A nanobody against a Pseudoalteromonas methyltransferase domain

The target is a Pseudoalteromonas protein containing a type 12 methyltransferase domain. The site is a patch where a helical stretch lies beside beta strands and their neighboring loops, and the binder is a nanobody of 114 residues.

Target sequence: MAAQYYENNALKLAKIYQSHCFESLHANWLAYLEPYLTIKGMSFLDIGAGAGRDAKFIVENVEQAQVVAVEPVSSLNRLGQAYTRDLPINWYRDELPCLYEVKKHCEQFDVILVSSVFNYLDTHACVQALLTIRSLLKPKGLLIVKLRHCVDKEELSKRGLTNVDAGEFTARAKEADLVCEKVTALEDDAQGRVHTKWQTLLFTPI

Starting nanobody: QVQLVESGGGLVQAGGSLRLSCAASGSISSKAVRGWYRQAPGKQRELVAAILFRDTIFYADSVKGRFTLSRDNAKNTVYLQMNSLKPEDTAVYYCNVVENGRYWGQGTQVTVSS

Here is the predicted structure of the unmutated complex.
């Protein structure tokens, strides 16, 4: 259901995702990421890369960045690859909780970004995903998780989403040796959807 | 509201040392990001060093091994020890704090003569 929605709507969604600039969309936590953006050769994993907006920003703004982008939805992955053509980004069709292709081809990362992916995972998959992420994060690394909060049941069902409580999520992350360092306030949706709010959480490994 | 005051800048010959201080007037949590940026005339402001979560310290490649960032939480102050200074280190140095917003100091001039 969820994957099919995204496959059926890929072109529309890609245009929406690509229409928002990284800095304005992430303004309330970007400053915590800036030290990682200023150091040459930092490695980034973008899980749920969608149509490539965030991955494009990183590779264009970080000298010699090593960027891996993961998107399981085939048509979004293709649109993201087209959007970022000629940029040195390694794209995989891969997904949480396992990240099979990433584990096969990659080592650890300085920064892992997970945008709106945990909303599709049940509790068991969430725990598995956090353990997978922890194994891929360098000792001084940063995990950035963006959560969707929606009160519209029709929208949740249409997209295959479940709301994720930040407190419960933080407790689960701690059991996977990920310490929560920052929880942003709820933010209005950039598309103006009144029933949707966003929240970003920052974690560091123990 | 946090106010930041830098001190310790000045004129020094190449190879010399300076120690910059940044005192904060307000309470800053242990989870705040604290650091130093610099801006030379006609150039973009660039990160010099920052203390991130869990006392992780990052240095720009151009200063690594020569500069040391430290803090004294009791005095609500961060320090930047600058050794082996080069003319290209000449800039205005700005203290920076990130905690529910970004705060800047007024800047302190560092001039390194050849």
């Amino acid at each position: 259901m969820a994957a099919q929605y995204y496959e059926n709507n890929a072109l529309k969604l890609a245009k929406i995702y690509q229409s928002h600039c990284f800095e304005s969309l992430h303004a309330n936590w970007l400053a915590y990421l800036e030290p990682y953006l200023t150091i040459k050769g930092m490695s980034f994993l973008d899980i749920g890369a969608g149509a490539g907006r965030d991955a494009k920003f990183i590779v264009e703004n970080v000298e010699q960045a090593q960027v891996v982008a993961v998107e399981p939805v085939s048509s979004l992955n293709r649109l993201g690859q087209a959007y970022t053509r000629d940029l040195p980004i390694n794209w995989y069709r891969d997904e949480l909780p396992c990240l099979y292709e990433v584990k096969k081809h990659c080592e650890q990362f300085d920064v892992i970004l997970v945008s709106s992916v945990f909303n599709y995972l049940d509790t068991h998959a969430c725990v598995q995903a956090l353990l997978t992420i922890r194994s891929l994060l360098k000792p001084k690394g940063l995990l950035i998780v963006k959560l969707r909060h929606c009160v519209d049941k029709e929208e949740l069902s249409k997209r295959g989403l479940t709301n994720v409580d930040a407190g419960e999520f933080t407790a689960r992350a701690k059991e996977a040796d990920l310490v929560c360092e920052k929880v942003t306030a709820l933010e209005d949706d950039a598309q103006g959807r009144v029933h949707t709010k966003w929240q970003t959480l920052l974690f560091t490994p123990i | 509201q946090v106010q930041l005051v830098e001190s310790g800048g000045g004129l020094v010959q190449a190879g010399g040392s300076l120690r910059l201080s940044c005192a904060a007037s307000g309470s800053i949590s242990s989870k705040a990001v604290r650091g130093w940026y610099r801006q030379a005339p006609g150039k973009q402001r660039e990160l010099v060093a920052a203390i991130l979560f869990r006392d992780t310290i990052f240095y720009a490649d151009s200063v690594k091994g020569r500069f040391t960032l430290s803090r004294d939480n009791a005095k609500n102050t961060v320090y930047l020890q600058m050794n082996s200074l080069k003319p290209e280190d000449t800039a205005v140095y700005y203290c920076n704090v990130v905690e529910n917003g970004r705060y800047w100091g007024q800047g302190t001039q560092v001039t390194v003569s050849s």

Numbering runs sequentially along each chain and follows no antibody scheme. All structures here are models, and all effects on binding are predicted from them, not measured.

On the target, A31, Y32, P35, Y36, T38 and I39 mark the helical side of the site. L142, E181, K182, L202 and T204 lie on strands, with K140 in a nearby loop. The nanobody approaches with CDR1 (positions 31 and 33), CDR2 (52 to 58), CDR3 (98 to 102) and a little framework. Each mutant is made from the working design, the best so far, which at first is the starting nanobody.

With K31N/F53L/G101R, the complex is predicted to form less readily. In CDR1, the salt bridge from K31 to target E181 becomes a hydrogen bond. In CDR2, F53 lies against target Y32, L142, E181, L202 and T204, and the smaller leucine no longer reaches L142 or T204. Position 101 makes no lasting contact as either residue. Binder R54 gains a hydrogen bond to the backbone of target P205, but binder F58 loses target P35 and M42. The thinner packing may be the cost, though no single replacement can be blamed.

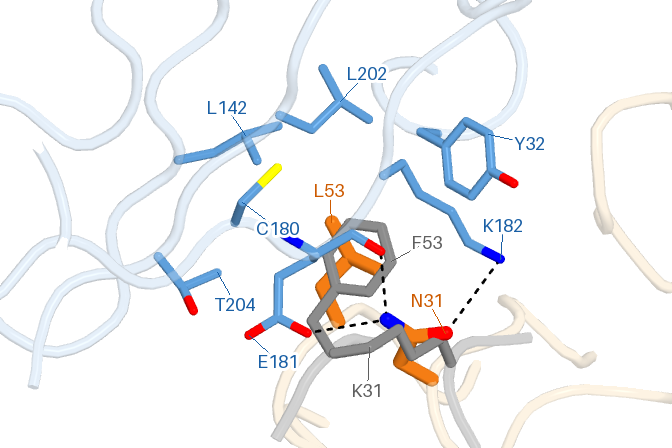
F53L and K31N near target Y32, E181 and L202, with old side chains gray, new ones orange and target residues blue. These views use one predicted model apiece and draw its polar contacts as dashes; the discussion ignores those that don't recur across predictions.

The F53L/F58Y mutant should bind far less avidly than the working design. It has no reliable modelled pose, so only the old contacts can be read. Both phenylalanines sit on largely nonpolar surface, F58 against target P35, Y36, I39 and M42. Shrinking one while adding a hydroxyl to the other may disturb too much of CDR2 at once.

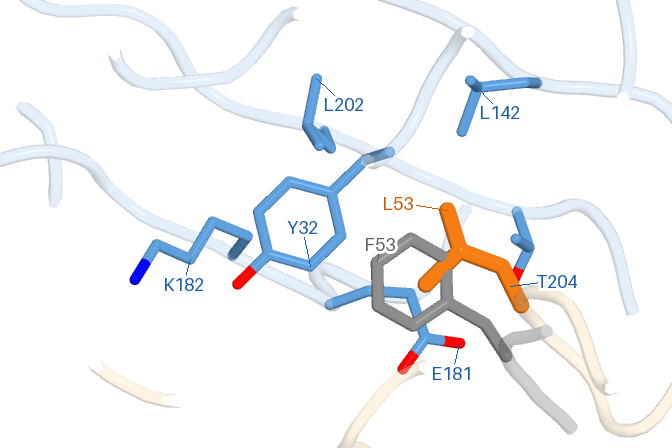
F53L laid onto the earlier pose, near target Y32, L142, E181 and L202.

F53L/T56N/F58Y is computed to be strongly destabilizing for binding. It adds to the previous pair an asparagine in place of the threonine that rests against target K140. Again no dependable pose emerges, so T56N does not rescue the pair.

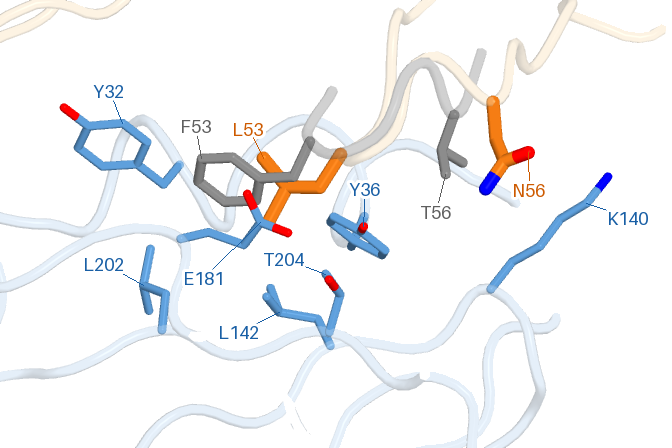
F53L and T56N near target Y32, K140, L142 and E181.

The T56P/R102F mutant is expected to lose much of its affinity. Proline constrains the CDR2 backbone beside target K140, and phenylalanine cannot form the salt bridge that R102, in CDR3, makes with target E34. Either could matter, but the model finds no convincing placement from which to judge.

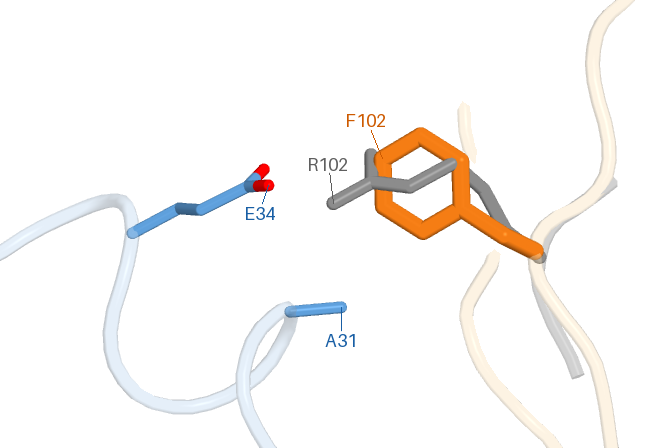
R102F laid onto the earlier pose, near target A31 and E34.

F53T/R102Y greatly weakens predicted binding. Threonine is short and partly polar, probably a poor filler for the space between target Y32 and L202, and position 102 again trades its charge for a ring. With the pose unresolved, the two effects cannot be separated.

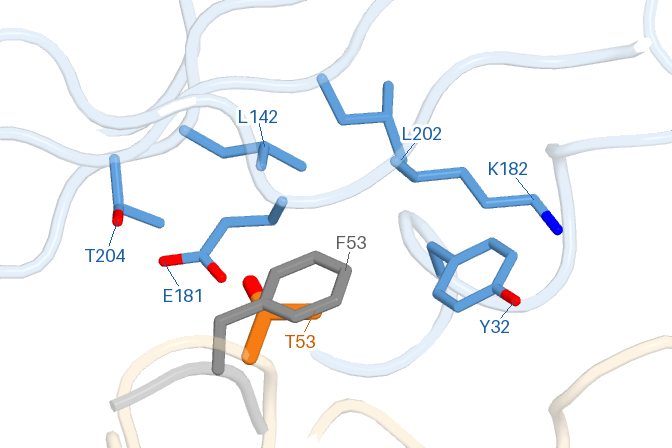
F53T laid onto the earlier pose, near target Y32, L142, E181 and L202.

With L52T/N100D, modelled binding goes down sharply and the pose becomes uncertain. Binder L52 covers target P35 and Y36, a nonpolar surface that threonine would likely cover less well. Binder N100 hydrogen bonds to target K182. Aspartate might seem a natural partner for that lysine, but no benefit shows in this combination.

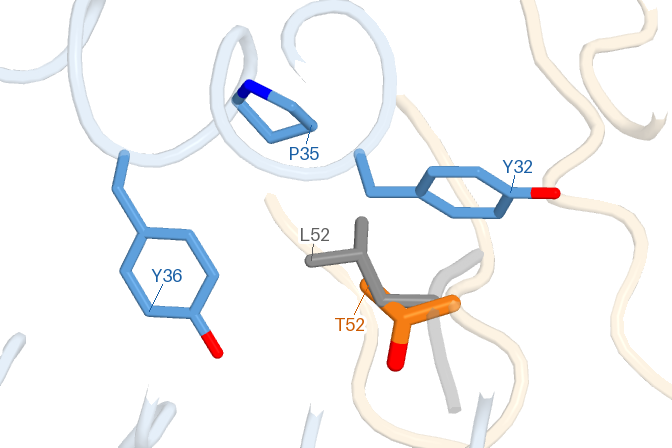
L52T laid onto the earlier pose, near target Y32, P35 and Y36.

With T56R/N100D, the complex should form far less readily, and it too lacks a reliable pose. Arginine brings a positive charge beside target K140, while aspartate gives up the hydrogen-bond donor of the N100 side chain. N100D is common to this mutant and the previous one, which makes it suspect without isolating it.

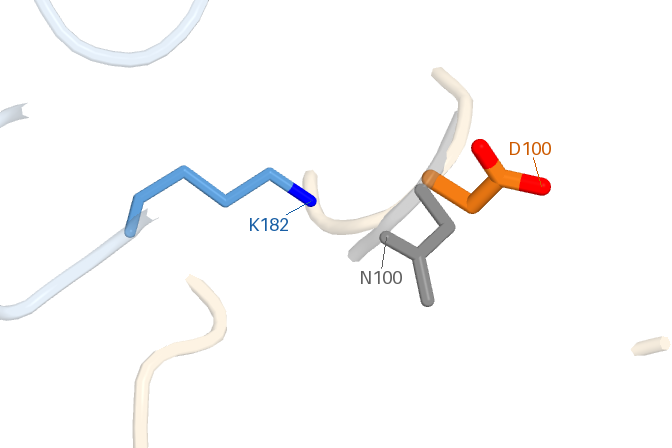
N100D laid onto the earlier pose, near target K182.

The L52I/F58Q mutant is expected to bind less avidly than the working design. Isoleucine keeps the contacts of L52 with target P35 and Y36. Glutamine at 58 still reaches target P35 and I39 but loses Y36 and M42, and binder R54 slips off target E181. A flexible amide is plausibly a poorer cover than a ring for this nonpolar surface.

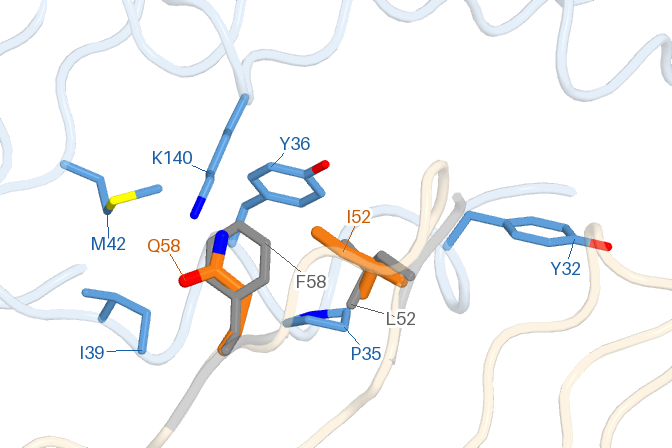
F58Q and L52I near target P35, Y36, I39 and M42.

F53L/R54G/T56N is predicted to stabilize binding, and it becomes the working design. L53 holds target Y32, E181 and L202, and N56 stays against K140. Where the R54 side chain leaned on target E181, G54 now hydrogen bonds to it through the backbone. Binder N100 also gains a backbone hydrogen bond to target Y32. These gains apparently outweigh the loss of binder Y37's hydrogen bond to target E34, and of the packing of binder L47 on T38 and F58 on P35. F53L and T56N both appeared in losing mutants, so it is tempting to think glycine lets the loop settle closer, but R54G is not tested alone.

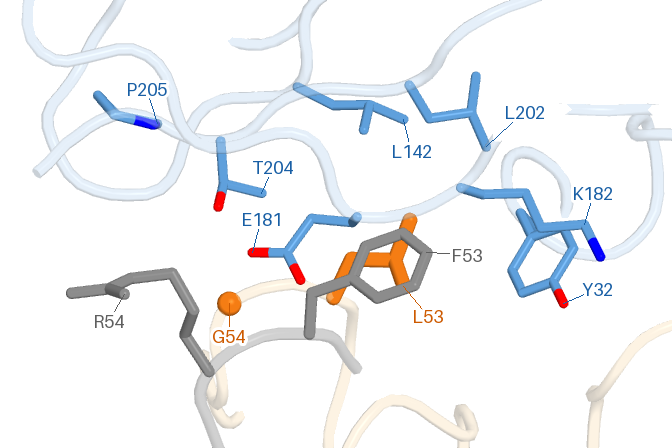
F53L and R54G near target Y32, E181, L202 and T204.

The L53A/G54I mutant should lose affinity heavily, and no credible pose is found. Alanine removes most of the side chain that lies on target Y32 and L202. Isoleucine adds branched bulk where the backbone meets target E181, and it may also disfavor the loop shape that glycine allows.

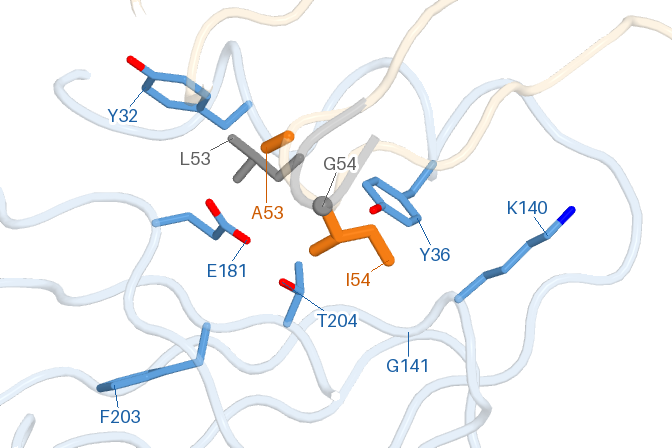
L53A and G54I laid onto the earlier pose, near target Y32, Y36, E181 and T204.

F58Y/R102S strengthens predicted binding, and both replacements are carried forward. In the preceding working design, F58 touches target Y36, I39 and K140, whereas Y58 keeps only I39. R102 has a salt bridge to target E34 and a hydrogen bond to the backbone of A31, whereas serine merely grazes A31. The contacts do not explain the improvement. Still, the salt bridge is evidently dispensable here, and context matters: this design contains the unsuccessful F53L/T56N/F58Y set, now accompanied by R54G and R102S.

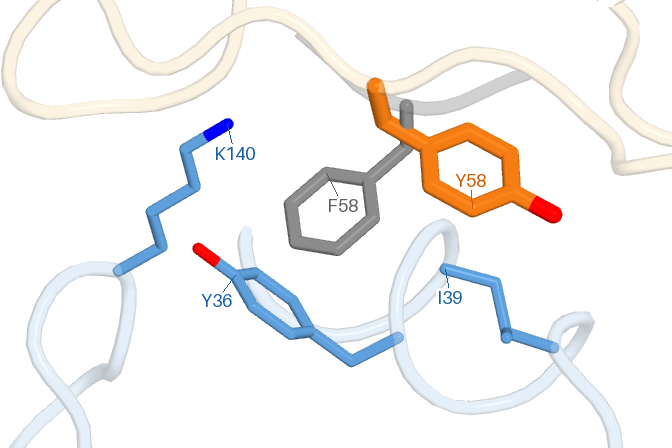
F58Y near target Y36, I39 and K140.

With Y58L/V98L, computed binding goes down a long way. L58 touches target P35 as well as I39, and L98, in CDR3, meets target A31 and Y32 just as valine did. The losses lie elsewhere: binder L47 leaves target I39, and N100 loses its backbone hydrogen bond to target Y32. The longer side chain at 98 may nudge CDR3 away, or removing the ring at 58 may shift the fit.

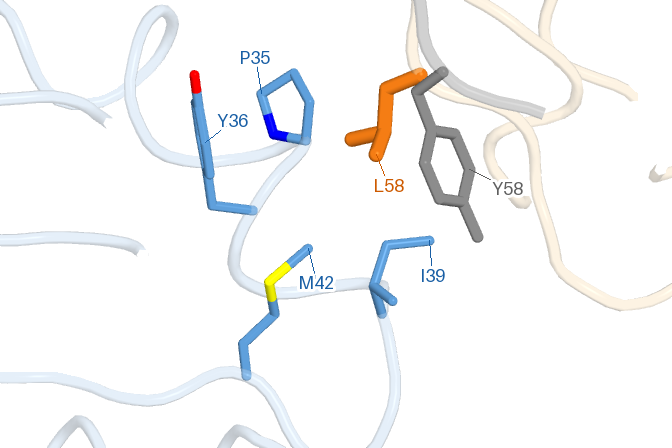
Y58L near target P35, Y36, I39 and M42.

With L52I/G54V, the complex is expected to form much less readily, and its pose is in doubt. Isoleucine at 52 kept its contacts with target P35 and Y36 in an earlier mutant, so suspicion falls more on valine, a second branched side chain tried where G54 approaches target E181. Both mutants containing L52I lose, however, so it is not cleared.

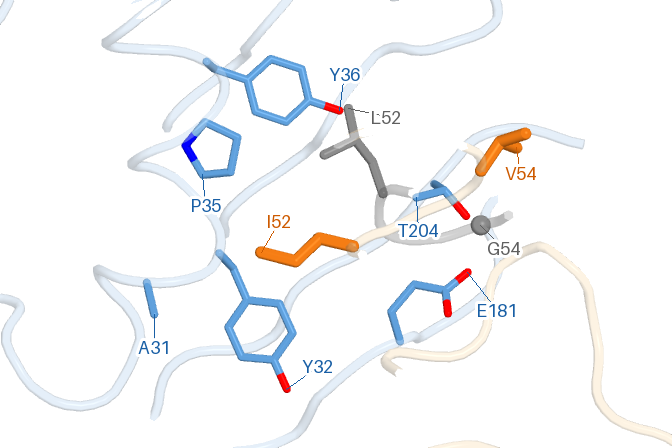
L52I and G54V near target Y32, P35, Y36 and E181.

The K31N/V33I mutant should bind more avidly, and it becomes the working design. By now binder K31 only brushes target C180 and E181, and the shorter asparagine makes a hydrogen bond to the E181 backbone. Isoleucine at 33 keeps target Y32 and, with one more carbon, reaches P35. Both suit their surroundings, though the credit cannot be divided. Unlike in the first mutant, K31N here has no salt bridge to give up.

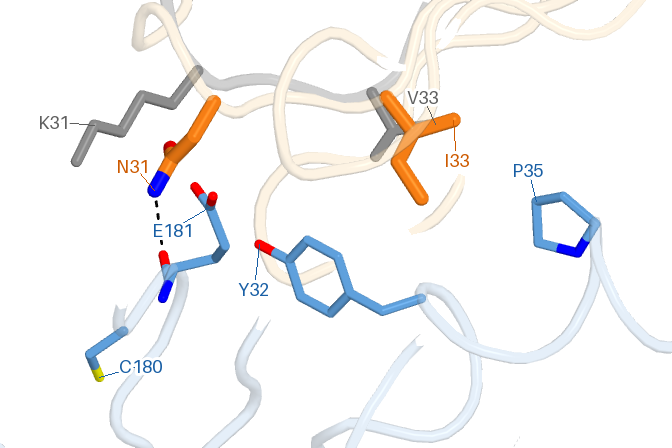
V33I and K31N near target Y32, P35, C180 and E181.

L53P/I57P is computed to destabilize binding. P53 abandons target Y32, E181 and L202 for Y36 and L142. Binder I57 has a backbone hydrogen bond to target K140, but proline, which lacks an amide hydrogen, hardly touches that residue. Two prolines probably reshape CDR2 as well.

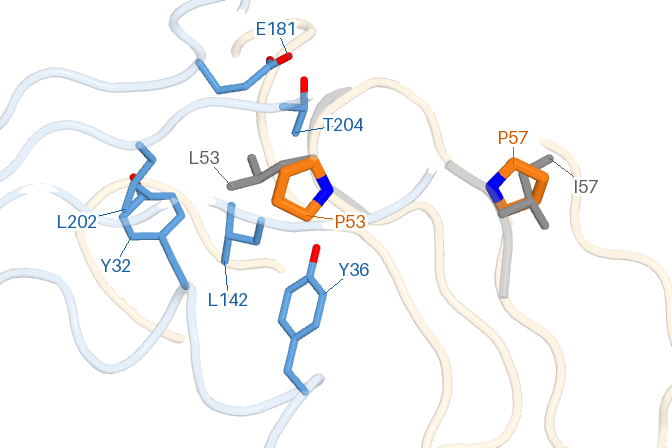
L53P and I57P near target Y32, Y36, L142 and E181.

The L53K/G101E mutant is predicted to lose much of its affinity, with no trustworthy pose. Lysine could in principle pair with target E181, but it would also put a charge against Y32 and L202. Glutamate adds bulk and charge to a CDR3 glycine that only skims target A31. Either might be responsible.

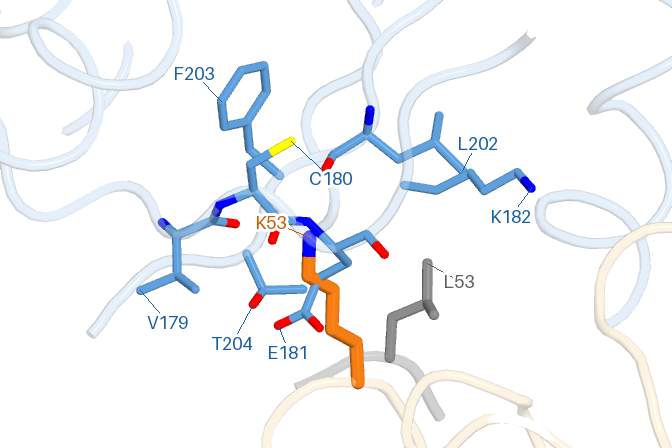
L53K laid onto the earlier pose, near target E181, K182, L202 and T204.

The best design overall carries K31N/V33I/F53L/R54G/T56N/F58Y/R102S. It has a confidently modelled interface and is predicted to bind far better than the starting nanobody.

Final nanobody: QVQLVESGGGLVQAGGSLRLSCAASGSISSNAIRGWYRQAPGKQRELVAAILLGDNIYYADSVKGRFTLSRDNAKNTVYLQMNSLKPEDTAVYYCNVVENGSYWGQGTQVTVSS

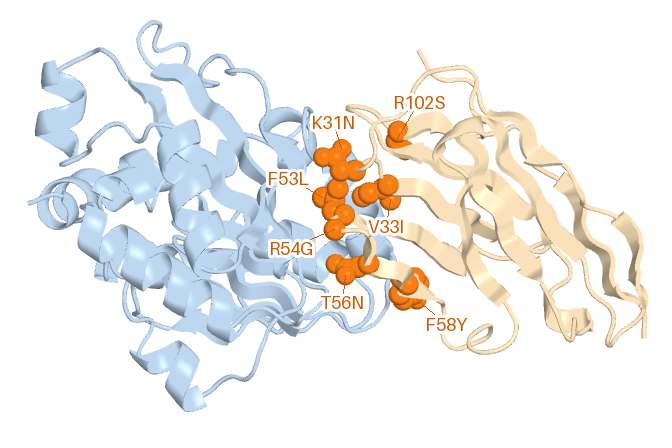
The whole final complex, with the target pale blue, the binder pale orange and side chains that differ from the start as orange spheres.

The predictions favor a binder that covers the target's helical side with nonpolar side chains: I33 on Y32 and P35, L47 on P35 and I39, L52 on P35 and Y36, V98 on A31 and Y32, and an aromatic residue at 58 on I39. Binder position 53 suits leucine, or the original phenylalanine, bridging target Y32 and L202. Around this core they favor small or neutral residues and hydrogen bonds that often involve backbone. Binder N31 and G54 engage target E181, N56 and I57 meet K140, and N100 bonds to Y32 and K182. Serine serves at 102, and neither starting salt bridge is needed.

The predictions disfavor mutants with small, polar or charged residues at binder position 53, branched side chains at 52 or 54, prolines in CDR2, nonaromatic residues at 58, aspartate at 100, charges at 101 or rings at 102. All were tried alongside other replacements, so these are cautions about combinations, and a replacement that loses in one setting can belong to an improvement in another.